# Substitutions in a nanobody against a PTS EIIA domain

The target was a PTS EIIA type-4 domain-containing protein from Lactobacillales.

Target sequence: MNKYLIATHGELAKGIKSTIELFAGQEQPISYISAYTDGTKDLDEELNGFFDGLNDEDSAVIFTDLYGGSVNQKVSVMAAGRKNIFIITGFNLPVILETVLGQAKITQDFIESVIKKGKDNLKQVQLQSDIDENEQDFFE

Starting nanobody, numbered sequentially along the chain: QVQLVESGGGLVQPRGSLRLSCAASGFTFIPIYMSWYRQAPGKEREMVSTIGMLLGTINYSDSVKGRFTISRDNAKNTVYLHMNSLKPEDTAVYYCNAVLPGEHPWGQGTQVTVSS

A model of the two together, with the target as the first chain:
């Protein structure tokens, strides 16, 4: 079974939960941890809760916000030595949505593909303001 | 009001091909996913293929992998299922499904029959 965790500094994970529930409803198998907030208990306790809920048959994808940040470091230490756990850090929203909502088999190849596509989806929007001036029409 | 309309089903010989279409209308947002499911008589509805509308991530069930191809046309809000090398086991009603904010509409289905 696929299990998902979104763990972030501050309330970013809570905001992502609101967005996911907008698209997919409240009955998704996704855990959310908003670390270092007044409403959050001990980060270690919450992370232990997620990892203790994993069965040997499960595959898990864990999203962390900042590579090398304290959330990412704790998740990496706790995941070490476990099979079928993948950690994606520095995510964007499309990567999260298409990973958690797609019901794809979670493999190394899938993870590499979704990251590559996610990187290509992070782009500057091109605006037409520089080409609004039509020299033929505007010189009359 | 969101509507999904499937088309392209029919009767086909074994090893034949069909292309299904699912046209989506009535959206204010693009779907996150569009999917094909199928249901044979006396069986549970099963996933056939999914395509992410944001990144284009694609998944196939093992039973159709290599024979079916899903694609999308975001400009027309339409998803296609190219079905090749059809087998009698592929006989089913094929349904389109979408994931949108607050709703997961289903089409009414299109019958695919592969004669033996």

All structures were computed rather than measured, so every effect on binding is a prediction.

## Trial 1: V99I and G102R

With V99I and G102R included, the binder was predicted to outbind the starting design, and it became the incumbent. In CDR3, Val99 had only grazed the target's Phe23, whereas the larger Ile99 packed against it. Arg102 kept glycine's backbone hydrogen bond to target Leu22 and added packing there. Fuller coverage of this hydrophobic patch probably helped, though neither substitution was tested alone.

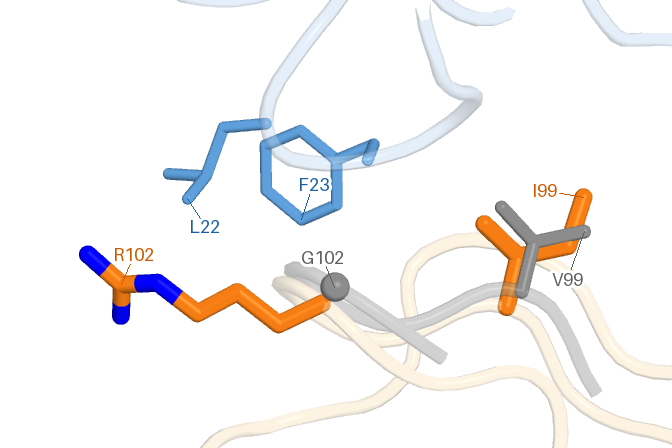
V99I and G102R beside target Leu22 and Phe23, with old side chains gray, new ones orange and target residues blue. Here and below, any dashes link polar atoms that lie close in one sampled model; some don't hold up in repeat predictions, and the text doesn't count them.

## Trial 2: L54F and L55K

The L54F and L55K variant had far lower predicted affinity than the incumbent. In CDR2, Leu54 had packed against target Pro94, Leu97 and Glu98, while Leu55 nestled among Pro94, Val95, Glu98, Lys117, Gly118 and Asn121. The variant could not be placed reliably on the target. Burying a positive charge near Lys117 was a plausible cause, but the pair left this unproven.

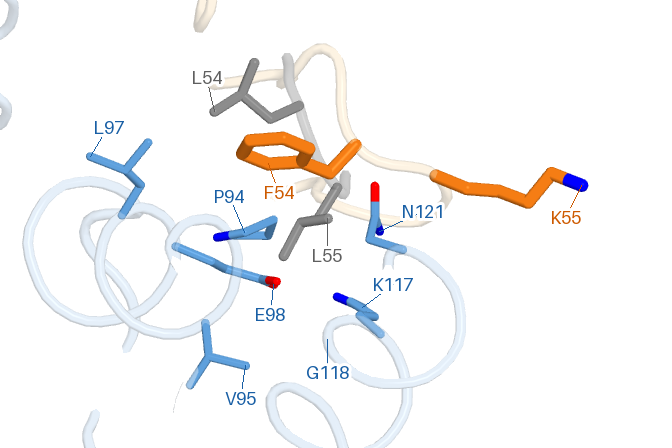
L54F and L55K with target Pro94, Val95, Leu97, Glu98, Lys117, Gly118 and Asn121.

## Trial 3: Y33N

After Y33N, the complex was expected to form about as readily, and the incumbent stayed. Tyr33 in CDR1 had hydrogen-bonded to the target's Glu98 backbone and packed against Glu98, Leu101 and Gly102. Asn33 bonded to the Leu101 backbone instead. Binder Thr57 lost its packing on Glu98, but Thr50 and Asn59 reached target Gly102, perhaps compensating for the missing ring.

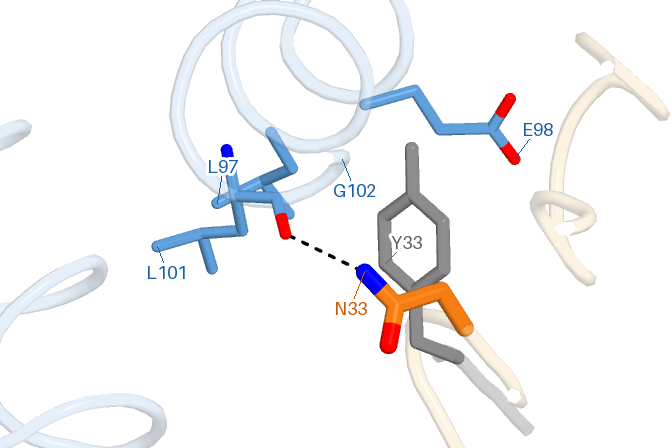
Y33N with target Leu97, Glu98, Leu101 and Gly102.

## Trial 4: L55T and L100S

For L55T with L100S, predicted binding worsened sharply, and the pair was dropped. No dependable binding pose emerged. Leu100 in CDR3 had only brushed target Leu22 and Phe23, so Leu55 was the likelier loss: a short, polar threonine would poorly fill its site between Val95 and Gly118.

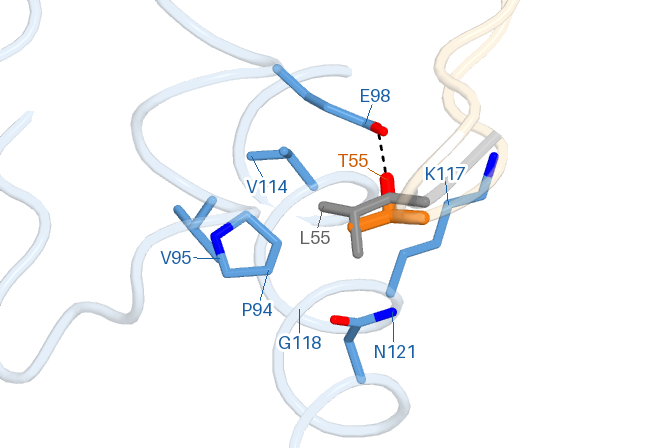
L55T with target Pro94, Val95, Glu98, Val114, Lys117, Gly118 and Asn121.

## Trial 5: F29G and I58T

F29G with I58T was computed to enhance affinity, and both were carried forward. Neither position, in CDR1 and CDR2 respectively, touched the target steadily before or after. Elsewhere, binder Tyr33 gained a hydrogen bond to the target's Gly102 backbone, and the Leu54 backbone gained one to target Asn121. The loops may have settled differently, but direct contacts did not explain the gain.

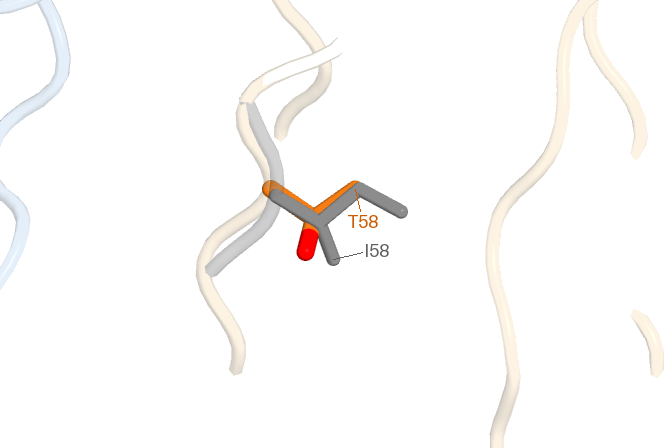
I58T, with no target residue close enough to be drawn.

## Trial 6: I32E and G56L

The I32E and G56L variant performed far worse than the incumbent in the prediction and was discarded. Glu32 in CDR1 kept isoleucine's packing on target Phe23 and reached Leu97, but brought a negative charge close to Glu98. In CDR2, Leu56 lost glycine's backbone hydrogen bonds to target Glu98 and Lys117, and neighbouring Leu54 and Thr57 lost some packing. Charge repulsion, a distorted loop or both could have been responsible.

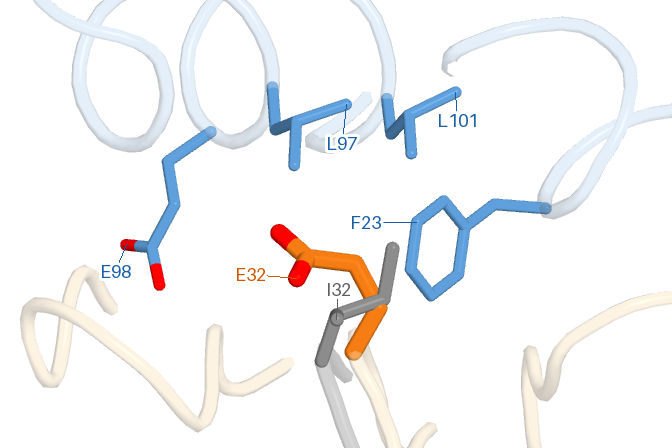
I32E with target Phe23, Leu97, Glu98 and Leu101.

## Trial 7: T50F

With T50F, the binder was predicted to track the incumbent closely, so threonine stayed. Thr50 in CDR2 had lightly touched target Gly102, and Phe50 made no steady contact. The position apparently contributed little in this design, and the aromatic ring found nothing to pack against on the target.

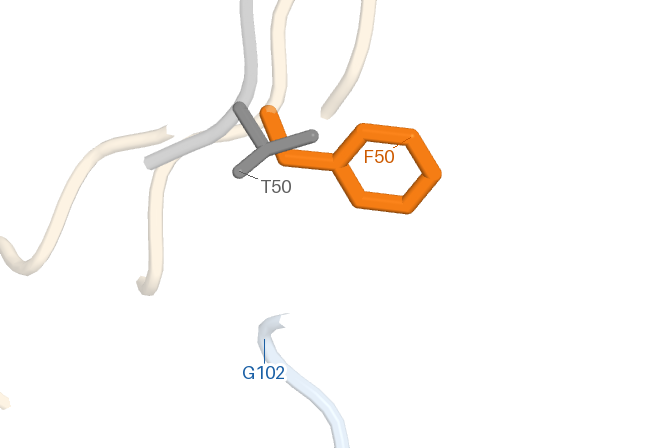
T50F beside target Gly102.

## Trial 8: G52N and G56F

The G52N and G56F variant had much lower computed affinity and was set aside. In CDR2, Asn52 packed against and hydrogen-bonded to target Glu98, which glycine had merely skimmed. However, Phe56 gave up the backbone bonds to Glu98 and Lys117, binder Met53 lost its bond to Glu98, and Tyr33 rearranged its contacts. Added bulk probably disrupted the loop's fit around Glu98, although the two substitutions could not be separated.

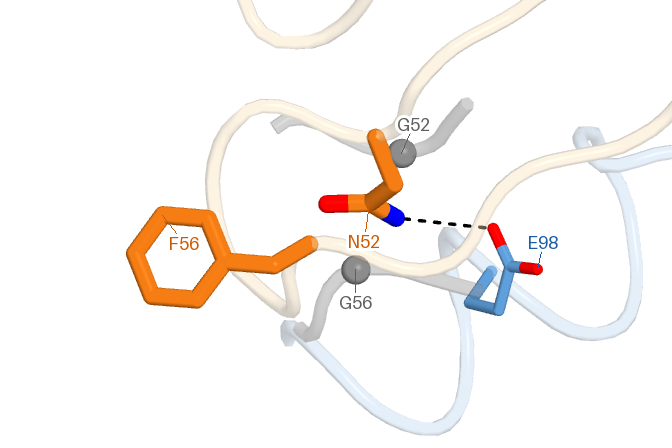
G52N and G56F with target Glu98.

## Trial 9: Y33Q and L54V

After Y33Q and L54V, the complex was predicted to form about as readily, leaving the incumbent in place. Gln33 lost tyrosine's hydrogen bonds and only grazed target Leu101 and Gly102. Val54 kept its packing on Pro94 and backbone bond to Glu98, but lost Leu97 and Asn121. That so much could go suggested that neither original side chain was essential.

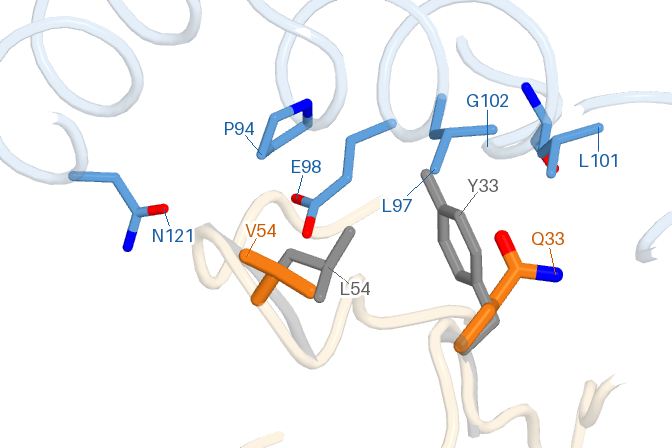
Y33Q and L54V with target Pro94, Leu97, Glu98, Leu101, Gly102 and Asn121.

## Trial 10: Y33I

For Y33I, modelled binding improved, and the variant became the incumbent. Ile33 gave up tyrosine's hydrogen bonds and retained packing only on target Leu101. Meanwhile, framework Tyr37 hydrogen-bonded to target Gln103, Thr50 bonded to the Gly102 backbone, and Thr57 packed against Val114. A compact hydrophobic residue probably let these neighbours settle against the target while covering Leu101 better than asparagine or glutamine had.

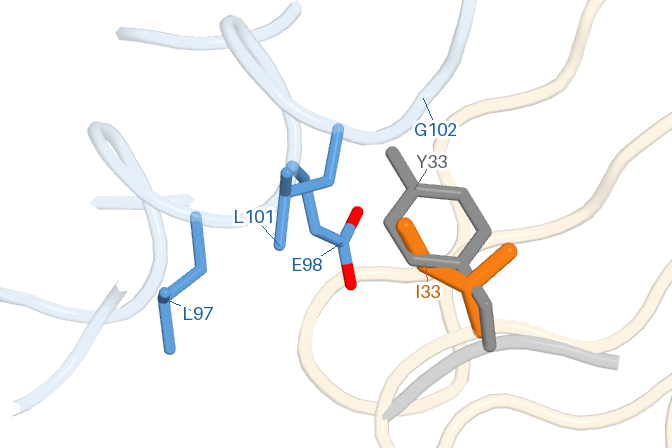
Y33I with target Leu97, Glu98, Leu101 and Gly102.

## Trial 11: I32V

I32V was predicted to preserve affinity and was not adopted. Val32 kept isoleucine's contact with target Phe23 and added Leu97, while binder Ile33 picked up packing on Glu98. A slightly smaller nonpolar side chain seemed to suit this hydrophobic patch equally well.

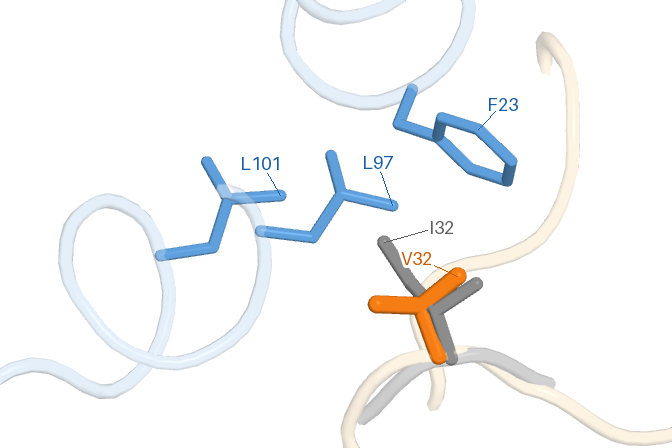
I32V with target Phe23, Leu97 and Leu101.

## Trial 12: T50S and L55R

The T50S and L55R variant was predicted to perform far worse than the incumbent, and neither substitution was kept. Its position on the target was uncertain, so new contacts could not be read. Serine retained the hydroxyl group that Thr50 had used to bond target Gly102, whereas arginine brought length and positive charge to leucine's snug site beside Lys117. Position 55 was again the likelier cause.

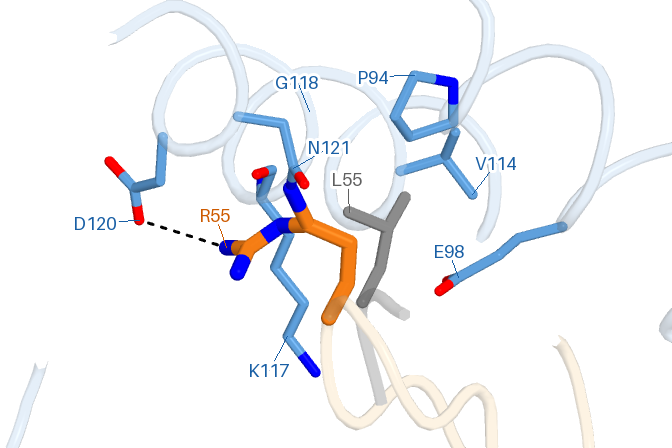
L55R with target Pro94, Glu98, Val114, Lys117, Gly118, Asp120 and Asn121.

## Trial 13: G52L

With G52L, the binder was expected to fall far short of the incumbent, so glycine stayed. Where Gly52 had just brushed target Glu98, Leu52 packed against Glu98, Leu101 and Gly102. Yet binder Ile33 lost Leu101, and Tyr37 and Thr50 lost their hydrogen bonds. The leucine apparently acted as a wedge, making its own contacts at its neighbours' expense.

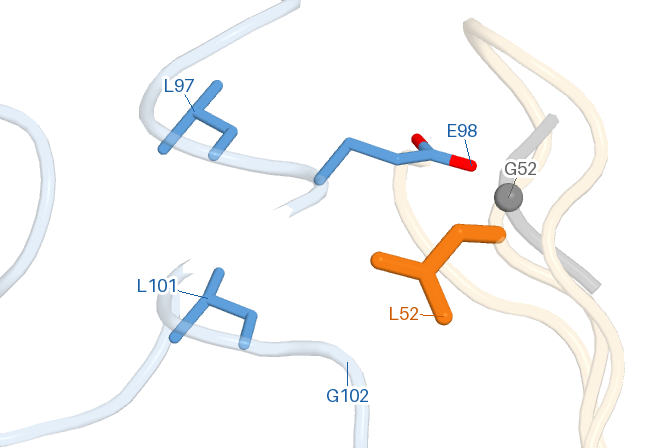
G52L with target Leu97, Glu98, Leu101 and Gly102.

## Trial 14: L54F and L100I

The L54F and L100I variant had similar predicted affinity, and the incumbent stood. Phe54 kept the backbone bond to target Glu98 but lost the bond to Asn121 and the packing on Pro94 and Leu97. Ile100 remained as peripheral as leucine, while binder Ile33 and Met47 gained packing on target Glu98 and Gln103, respectively. Tolerance of Phe54 here pointed toward L55K as the problem in trial 2.

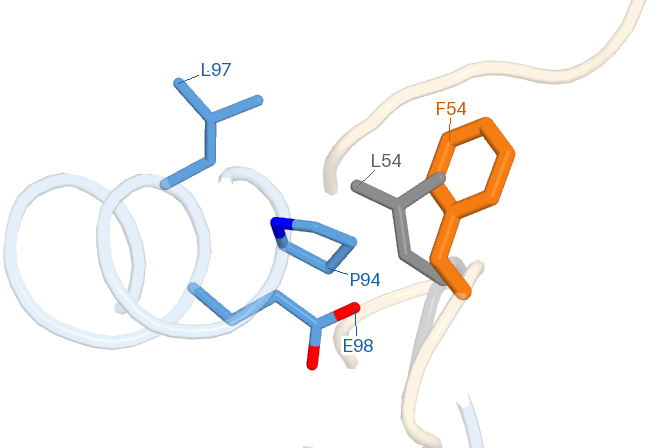
L54F with target Pro94, Leu97 and Glu98.

## Trial 15: M53Q

After M53Q, the complex was computed to form about as readily, and methionine was retained. Both residues hydrogen-bonded to target Glu98 through the CDR2 backbone, which probably made the side chain unimportant. Binder Ile33 and Met47 gained packing on target Glu98 and Gln103, while Thr57 lost Val114.

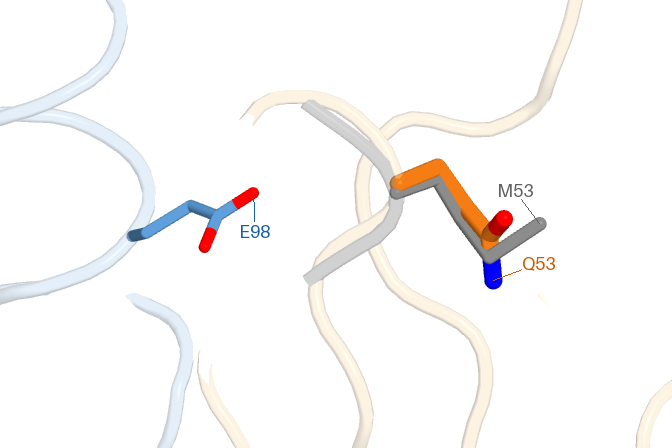
M53Q beside target Glu98.

## The final design and what the target favors

The best design came from trial 10 and carried F29G, Y33I, I58T, V99I and G102R. It was predicted to bind far better than the starting nanobody, with a confidently modelled interface.

Final sequence: QVQLVESGGGLVQPRGSLRLSCAASGFTGIPIIMSWYRQAPGKEREMVSTIGMLLGTTNYSDSVKGRFTISRDNAKNTVYLHMNSLKPEDTAVYYCNAILPREHPWGQGTQVTVSS

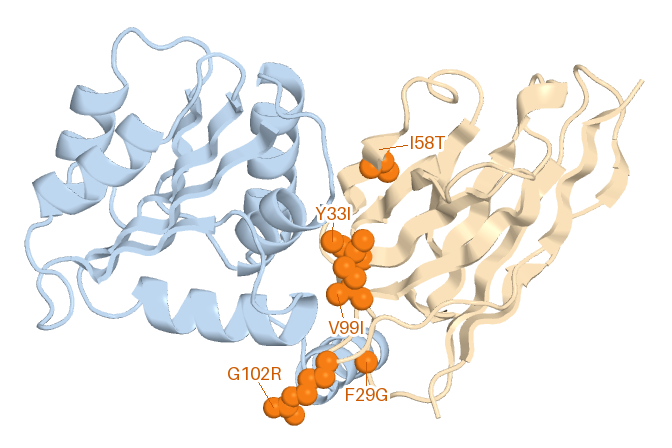
The final complex, with the target pale blue, the binder pale orange and side chains that differ from the start as orange spheres.

The predictions favored a CDR2 loop fitted closely around target Glu98, hydrogen-bonding through the backbone at binder positions 53 to 55 and through Thr57. Side chains at 53 and 54 could vary, but Leu55 appeared to be the hydrophobic anchor. Every variant that replaced it with a polar or charged residue, or replaced Gly56 with a bulky one, fared far worse, though always alongside another substitution. Position 52 favored glycine, and leucine there was enough to cause a large predicted loss.

At target Leu101, the predictions favored a compact hydrophobic Ile33, with binder Tyr37 and Thr50 bonding to the adjacent Gln103 and Gly102. At target Leu22 and Phe23, they favored the CDR3 combination of Ile99 and Arg102, alongside the unchanged Pro101 and His104, with isoleucine or valine at position 32. The changes to avoid were bulk at 52 and probably at 56, polarity or charge at 55, and possibly an acidic residue at 32, close to target Glu98.